A lysine on a surface loop offers a positive charge amid the rings and aliphatic side chains of our target, an Imm45 family immunity protein from Aliarcobacter butzleri. The binder that faces it is a nanobody of 124 residues. All structures and binding outcomes here come from computation, and none has been measured.

Target sequence: MIDAKNWIEIKDYDKNEIYRGSYFLFNTKYPFEDRVIMMLCQNKIDEEYPFFLITITGNKAGIFPYCVLPKDCLNKDSISVNTNWLINNWNKWVNEETALTSLYIKSNLDISEIDIILTE

Starting nanobody: QVQLVESGGGLVQAGGSLRLSCAASRRPFNAYSIAWFRQAPGKEREFVAKIGNIFIPPTYGDSVKGRFTISRDKGKNTVYLQMDSLKPEDTAVYYCAAIQLDNYSTSPSAAEYWGQGTQVTVSS

Co-folded model of the target and the binder:
């Protein structure tokens, strides 16, 4: 069991919309580390692929977008990824070996969640 | 555990064209660039071209720049090498290879996986 505060198994995520700035935690394999966090980013350059994921942990952090998501991912009423589409298509578009019971989502990172000592 | 299979080699007259294909297993482009190398008899493997994901422009060896074009088919995990204005000096076995996306080396030692090779012969 992953002890991740504020991380929710994707099947327990109860919203239809996943917005840019959301994070995914899942198991990978070589050449990535055993587990990675990726961030959902909006792609404004290519209308056929409105979102991409970028790795933010490990030795591949920030290097290049890991994958793109096609227009089919979009909700009709917002600029967001449809949750059910993503669950059904994760293994096709993102990682073919992910067990969905090991795929976690966090909506976004708030600065208040980071223990930063700037003035204290 | 990327498997690579080349095809499209053959005999062609100088000045002609040929298109090579490299079929890759699964989704190698999330982690790997696909490169072409070639080896003429008695020579070392030479870098020809490399293509990464859609955000990275292709790179070419100096001897083929302007004549060869590398491209990829997103839906089929296939990389193509279009070879135009072929010269007898292009005669070689052509190999496709997988190199990690963040490895910018054009050395054969950067490749983690290799295909079996396909023969290209350019007659004068």
């Amino acid at each position: 069991m992953i002890d991740a505060k504020n991380w929710i198994e994707i099947k327990d995520y109860d919203k239809n919309e996943i917005y840019r700035g959301s994070y995914f935690l899942f198991n990978t394999k070589y050449p990535f580390e055993d587990r990675v966090i990726m961030m959902l980013c909006q792609n404004k350059i290519d209308e056929e692929y409105p979102f991409f994921l970028i790795t933010i942990t490990g030795n591949k952090a920030g290097i290049f977008p890991y994958c793109v998501l096609p227009k089919d991912c979009l909700n009709k009423d917002s600029i967001s990824v449809n949750t059910n589409w993503l669950i059904n298509n994760w293994n096709k578009w993102v990682n073919e070996e992910t067990a969905l019971t090991s795929l976690y989502i966090k909506s976004n990172l708030d600065i208040s969640e980071i223990d930063i000592i700037l003035t204290e | 555990q990327v498997q690579l299979v080349e095809s499209g080699g053959g005999l062609v007259q100088a000045g002609g064209s040929l298109r090579l294909s490299c079929a890759a297993s699964r989704r190698p482009f999330n982690a790997y660039s696909i490169a072409w190398f070639r080896q003429a008899p008695g020579k070392e493997r030479e870098f020809v071209a490399k293509i990464g994901n859609i955000f990275i422009p292709p790179t070419y060896g100096d001897s083929v720049k302007g004549r060869f074009t590398i491209s990829r088919d997103k839906g089929k995990n296939t990389v193509y090498l279009q070879m135009d204005s072929l010269k007898p000096e292009d005669t070689a076995v052509y190999y496709c290879a997988a190199i990690q996306l963040d490895n910018y080396s054009t050395s054969p030692s950067a490749a983690e996986y290799w295909g079996q090779g396909t023969q290209v012969t350019v007659s004068s």

Residues are numbered sequentially along each chain, without an antibody numbering scheme. In the starting model, the binder's CDR3 meets that lysine, Lys60, along with the target's Tyr30, Pro31, Ile63 and Phe64. CDR2 lies along Phe64, Pro65 and Val68, while CDR1 reaches from Pro31 and Phe32 to Lys92, Glu96 and Glu97. Each candidate is made from the best design so far, called the parent, and is compared with it.

We begin with R27S in CDR1. The binder's Arg27 rests against the target's Lys92 and forms a hydrogen bond to its backbone. Predicted binding is unchanged, and the parent stays. Ser27 makes no lasting contact with the target, which suggests that the arginine contributes little on balance in this pose. Its hydrogen bond may be offset by the cost of holding two positive side chains close together.

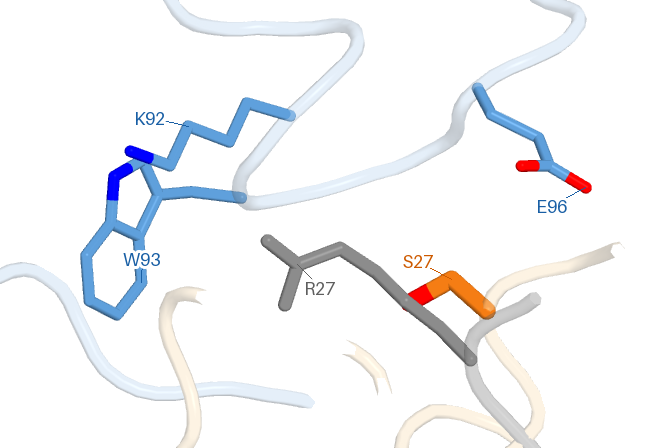
R27S beside target Lys92, Trp93 and Glu96, with the old side chain in gray, the new one in orange and the target's residues in blue. In every panel, a dashed line is a polar contact in that particular model; only those that persist from model to model count as bonds in the text.

The next candidate combines Y32I in CDR1 with L101F in CDR3. The binder's Tyr32 lies against the target's Pro31, while Leu101 only grazes the target's Phe64. Predicted affinity falls sharply, and the pair is set aside. No reliable pose emerges, so there are no new contacts to inspect. Aromatic rings stack well on proline, and isoleucine cannot supply such a flat face, but the larger phenylalanine could also crowd CDR3. The loss cannot be assigned to either mutation alone.

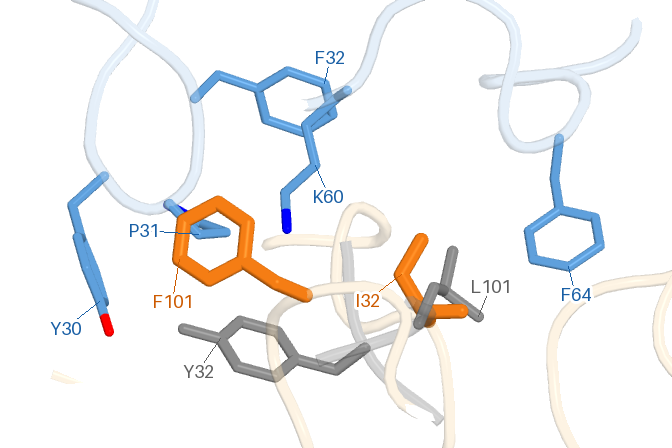
Y32I and L101F laid onto the parent's pose, with target Tyr30, Pro31, Phe32, Lys60 and Phe64.

Now consider D102E with Y104V, both in CDR3. The binder's Asp102 forms a salt bridge with the target's Lys60 and packs against both that lysine and Ile63; Tyr104 leans on the target's Phe64. The candidate is predicted to bind about as well as the parent and is not adopted. Glu102 keeps the salt bridge and the contact with Ile63, whereas Val104 has no consistent partner. The simplest reading is that either acid can serve the lysine and that the ring at 104 is dispensable, although the two effects could be cancelling.

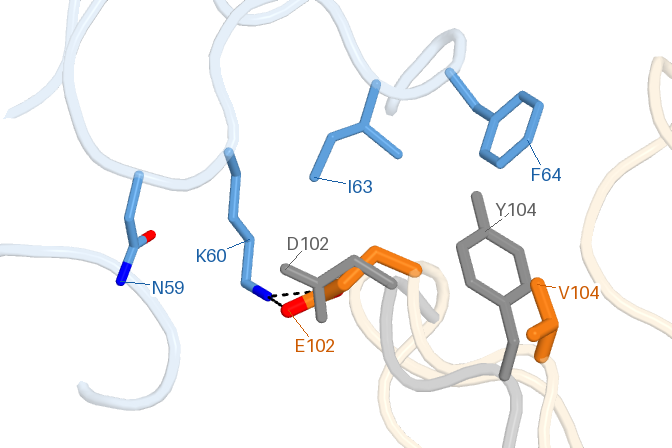
D102E and Y104V near target Asn59, Lys60, Ile63 and Phe64.

F55Y adds a hydroxyl to a CDR2 ring that sits on the target's Pro65 and Val68. Predicted affinity holds level, so the parent is retained. Tyr55 forms hydrogen bonds with the target's Asn43 and Asp46, but the earlier packing is no longer seen. It appears to have traded nonpolar contact for polar contact. Because polar groups must give up water to pair with each other, new hydrogen bonds do not always bring a net benefit.

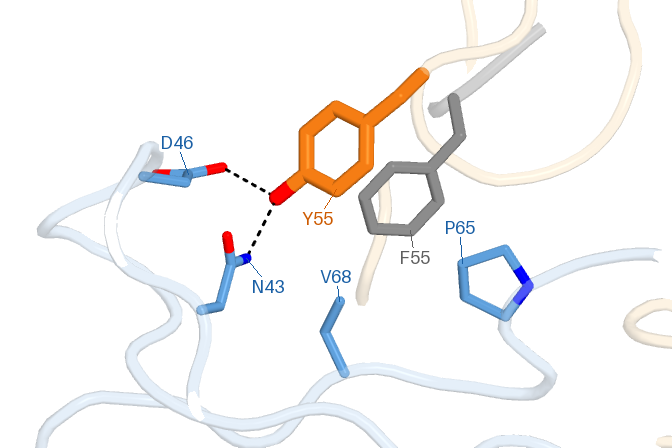
F55Y among target Asn43, Asp46, Pro65 and Val68.

Another candidate shortens two side chains, with I54V in CDR2 and Q100S in CDR3. The binder's Ile54 touches the target's Val68. Gln100 forms hydrogen bonds with the target's Tyr30 and Lys60 and lies against Pro31. Together the mutations are expected to hurt, and neither is kept. Val54 still reaches Val68, but Ser100 merely brushes Lys60, and elsewhere the binder's Arg26 loses its salt bridge to the target's Glu96. The short reach of serine is a plausible cause, though this pair does not isolate it.

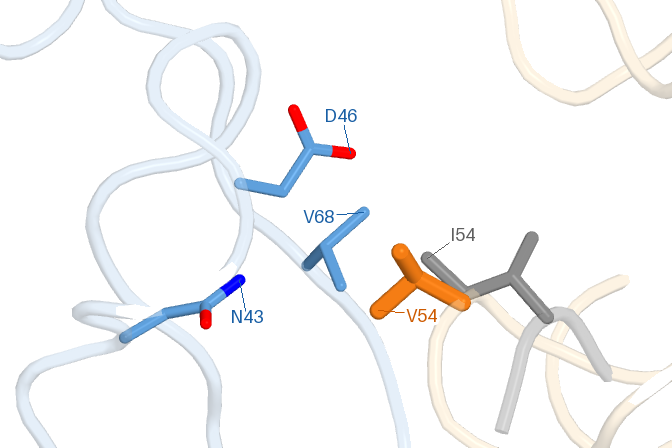
I54V, one of the candidate's two mutations, with target Asn43, Asp46 and Val68.

Q100G changes the glutamine alone, removing the side chain that links the target's Tyr30, Pro31 and Lys60. Predicted binding is reduced, and the parent remains. The model gives no trustworthy pose for this candidate. Glycine can replace neither the amide's hydrogen bonds nor the packing on proline, and it may loosen CDR3 as well. This result strengthens the suspicion that serine was the problem in the preceding pair.

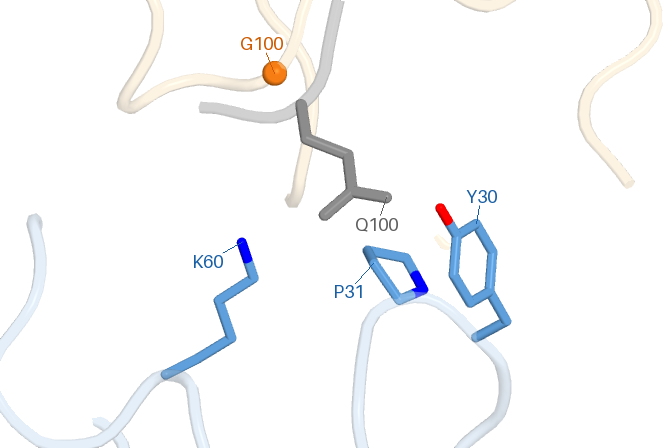
Q100G opposite target Tyr30, Pro31 and Lys60.

I54M exchanges the branched CDR2 side chain that contacts the target's Val68 for a longer, more flexible one. There is no clear predicted gain or loss, and the mutation is not carried forward. Met54 keeps Val68 and extends to the target's Asp46 and Tyr49, while the binder's Arg26 again loses its salt bridge to Glu96. Position 54 seems to have room for different nonpolar shapes, but touching more of the target is not enough to improve this candidate.

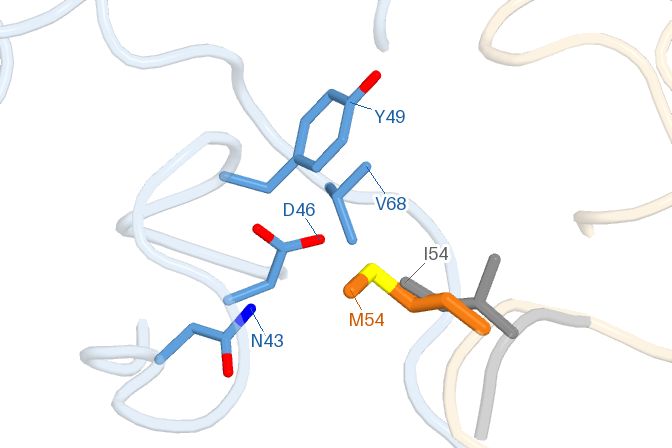
I54M with target Asn43, Asp46, Tyr49 and Val68.

With Y32D, a small acid replaces the CDR1 ring that covers the target's Pro31. The result is a large predicted loss, and the candidate is dropped. It cannot be placed on the target with confidence. Aspartate offers little nonpolar surface, and a proline ring cannot compensate its charge. Both candidates lacking Tyr32 fare very poorly, which is consistent with a need for the aromatic ring, although only this one tests the position by itself.

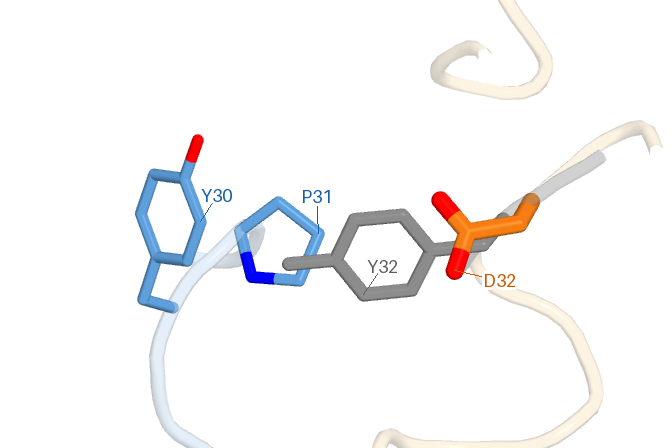
Y32D next to target Tyr30 and Pro31.

Q100R puts a long, positive side chain in place of the CDR3 glutamine that bonds to the target's Tyr30 and Lys60. This candidate is predicted to bind far worse and does not replace the parent. No dependable pose is found. Arginine's side chain donates hydrogen bonds but cannot accept one from lysine, and its charge would probably repel Lys60. Taken with serine and glycine, it suggests that the site favors a neutral polar group of about glutamine's length.

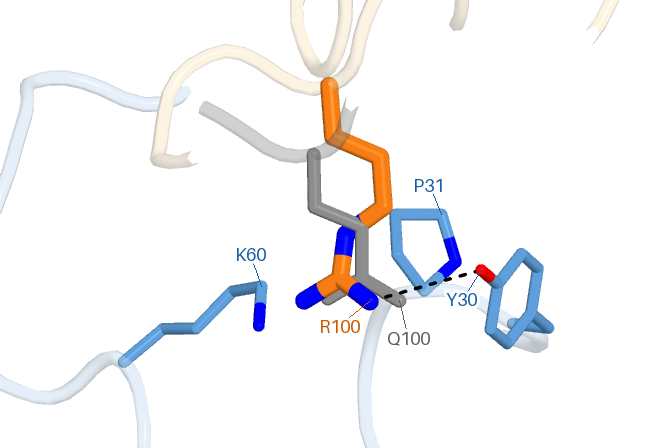
Q100R facing target Tyr30, Pro31 and Lys60.

D102Y substitutes an aromatic ring for the CDR3 acid that pairs with the target's Lys60 and touches Ile63. Predicted affinity drops steeply, so Asp102 stays. The complex no longer has a well-defined modelled pose. In principle a ring can lie against lysine and isoleucine, but here that seems a poor substitute for a negative charge, and the added bulk may not fit.

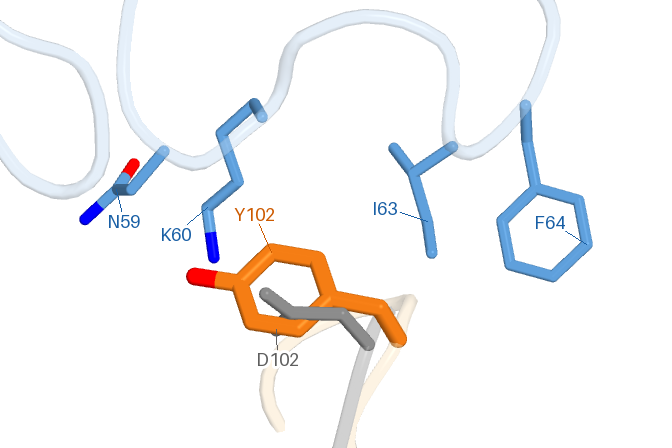
D102Y superimposed on the parent's pose, with target Asn59, Lys60, Ile63 and Phe64.

D102E is next tested on its own, lengthening the same partner of the target's Lys60 and Ile63 by one methylene group. Predicted binding is essentially the same, and the parent is kept. Glu102 preserves the salt bridge and still packs against Ile63. Charge therefore seems to matter more here than exact length. Since adding Y104V to this mutation also made no clear difference, the ring at 104 probably contributes little.

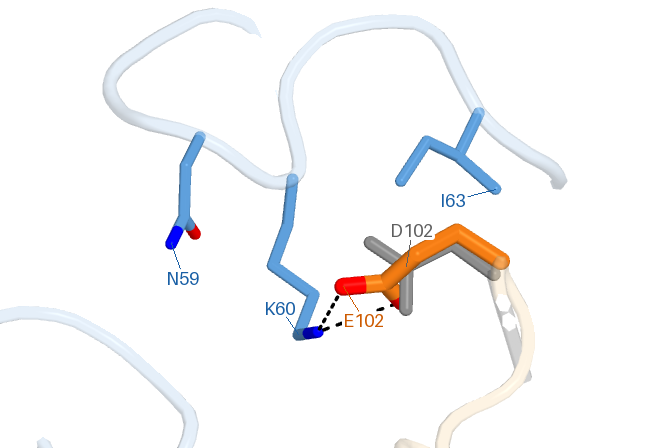
D102E alongside target Asn59, Lys60 and Ile63.

R26I removes a positive charge from CDR1, where the binder's Arg26 packs against the target's Glu96 and forms salt bridges with Glu96 and Glu97. The mutation is expected to help, and this candidate becomes the parent. Ile26 itself hardly touches Glu96, but its neighbors find new partners. The binder's Arg27 gives up its hydrogen bond to the Lys92 backbone and settles against Glu96 and Glu97, while Pro28 comes to rest on the target's Lys29. The benefit probably comes from this rearrangement of the loop, in which one arginine takes over the acidic patch from another.

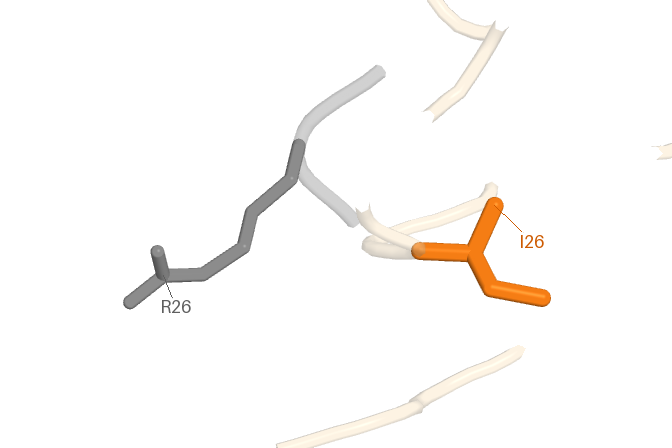
R26I with the old binder laid onto the new pose, where no target residue is close enough to be drawn.

On this parent, R27S in CDR1 is combined with I54P in CDR2. The binder's Arg27 now lies against the target's Glu96 and Glu97, with a salt bridge to the latter, and Ile54 packs on the target's Tyr49 and Val68. Predicted affinity rises, and both mutations are carried forward. Ser27 forms a hydrogen bond with Glu96, while Pro54 keeps the same partners as isoleucine. A small polar residue may let CDR1 sit closer, and proline may stiffen CDR2 in a useful shape. The contacts do not decide between these explanations, and the earlier neutral result for R27S came from a different parent, so the credit belongs to the pair.

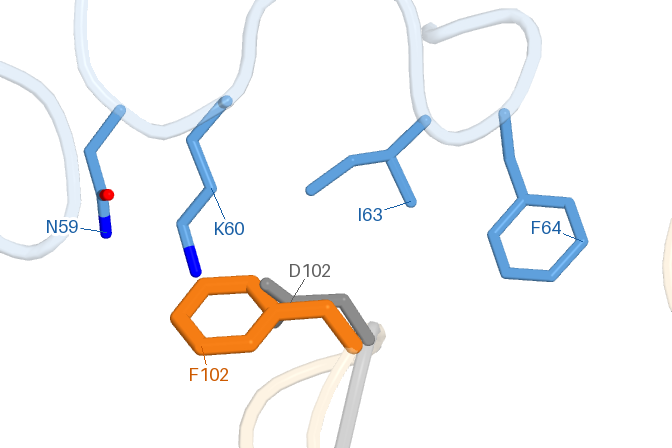
D102F laid onto the parent's pose, with target Asn59, Lys60, Ile63 and Phe64.



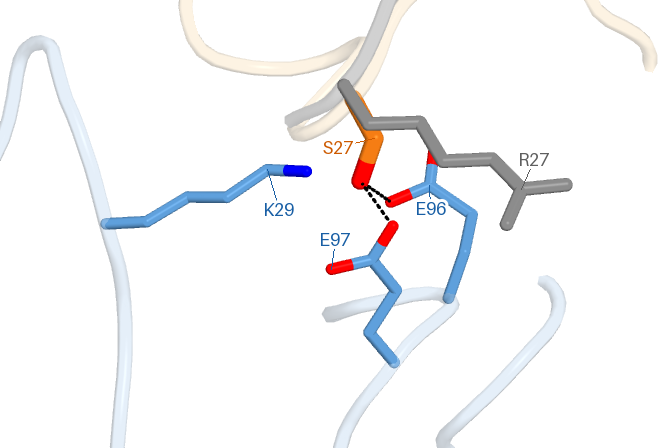
R27S near target Lys29, Glu96 and Glu97.

F55Y is then tried in the altered CDR2, where the binder's Phe55 packs against the target's Asn43, Phe52, Pro65 and Val68. Predicted binding is improved, and the candidate becomes the parent. Tyr55 retains all of that packing, adds Asp46 and Tyr49, and forms hydrogen bonds with Asn43 and the backbone of Tyr49. The binder's framework residue Lys74 also gains a salt bridge to the target's Glu48. Earlier, this mutation exchanged packing for hydrogen bonds; now it has both, perhaps because the intervening mutations seat the ring differently.

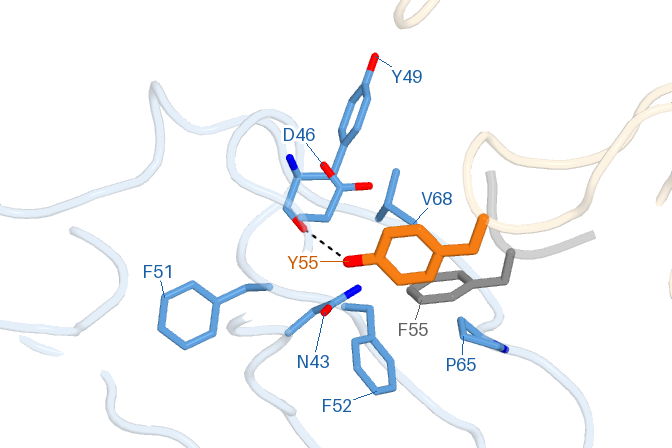
F55Y surrounded by target Asn43, Asp46, Tyr49, Phe51, Phe52, Pro65 and Val68.

The best design overall carries R26I, R27S, I54P and F55Y. It has a confidently modelled interface and is predicted to bind far better than the starting nanobody.

Final nanobody: QVQLVESGGGLVQAGGSLRLSCAASISPFNAYSIAWFRQAPGKEREFVAKIGNPYIPPTYGDSVKGRFTISRDKGKNTVYLQMDSLKPEDTAVYYCAAIQLDNYSTSPSAAEYWGQGTQVTVSS

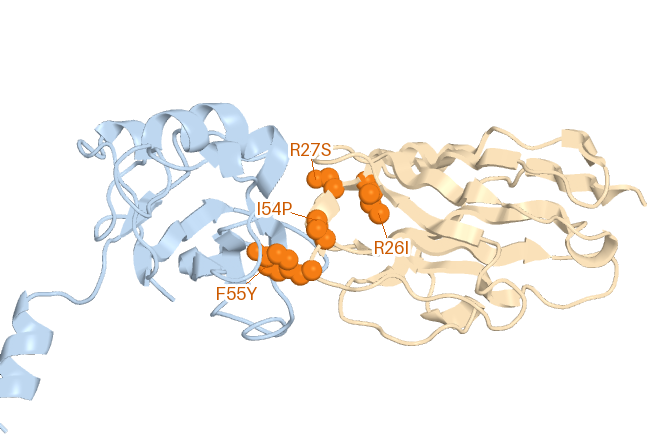
The whole final complex, with the target in pale blue, the binder in pale orange and the side chains that differ from the start as orange spheres.

Against this target, the predictions favor keeping the residues that face Tyr30, Pro31 and Lys60: tyrosine at binder position 32, glutamine at 100 and either acid at 102. They argue against an acid at 32, a very short or positive side chain at 100 and an aromatic ring at 102. Tyr104 appears less important.

In CDR2, the favored arrangement is proline at 54 against the target's Tyr49 and Val68, with tyrosine at 55 where it can both pack and form hydrogen bonds. In CDR1, the predictions prefer isoleucine at 26 and, in company with Pro54, serine at 27 over the original arginines, even though the target's Glu96 and Glu97 seem to invite positive charge.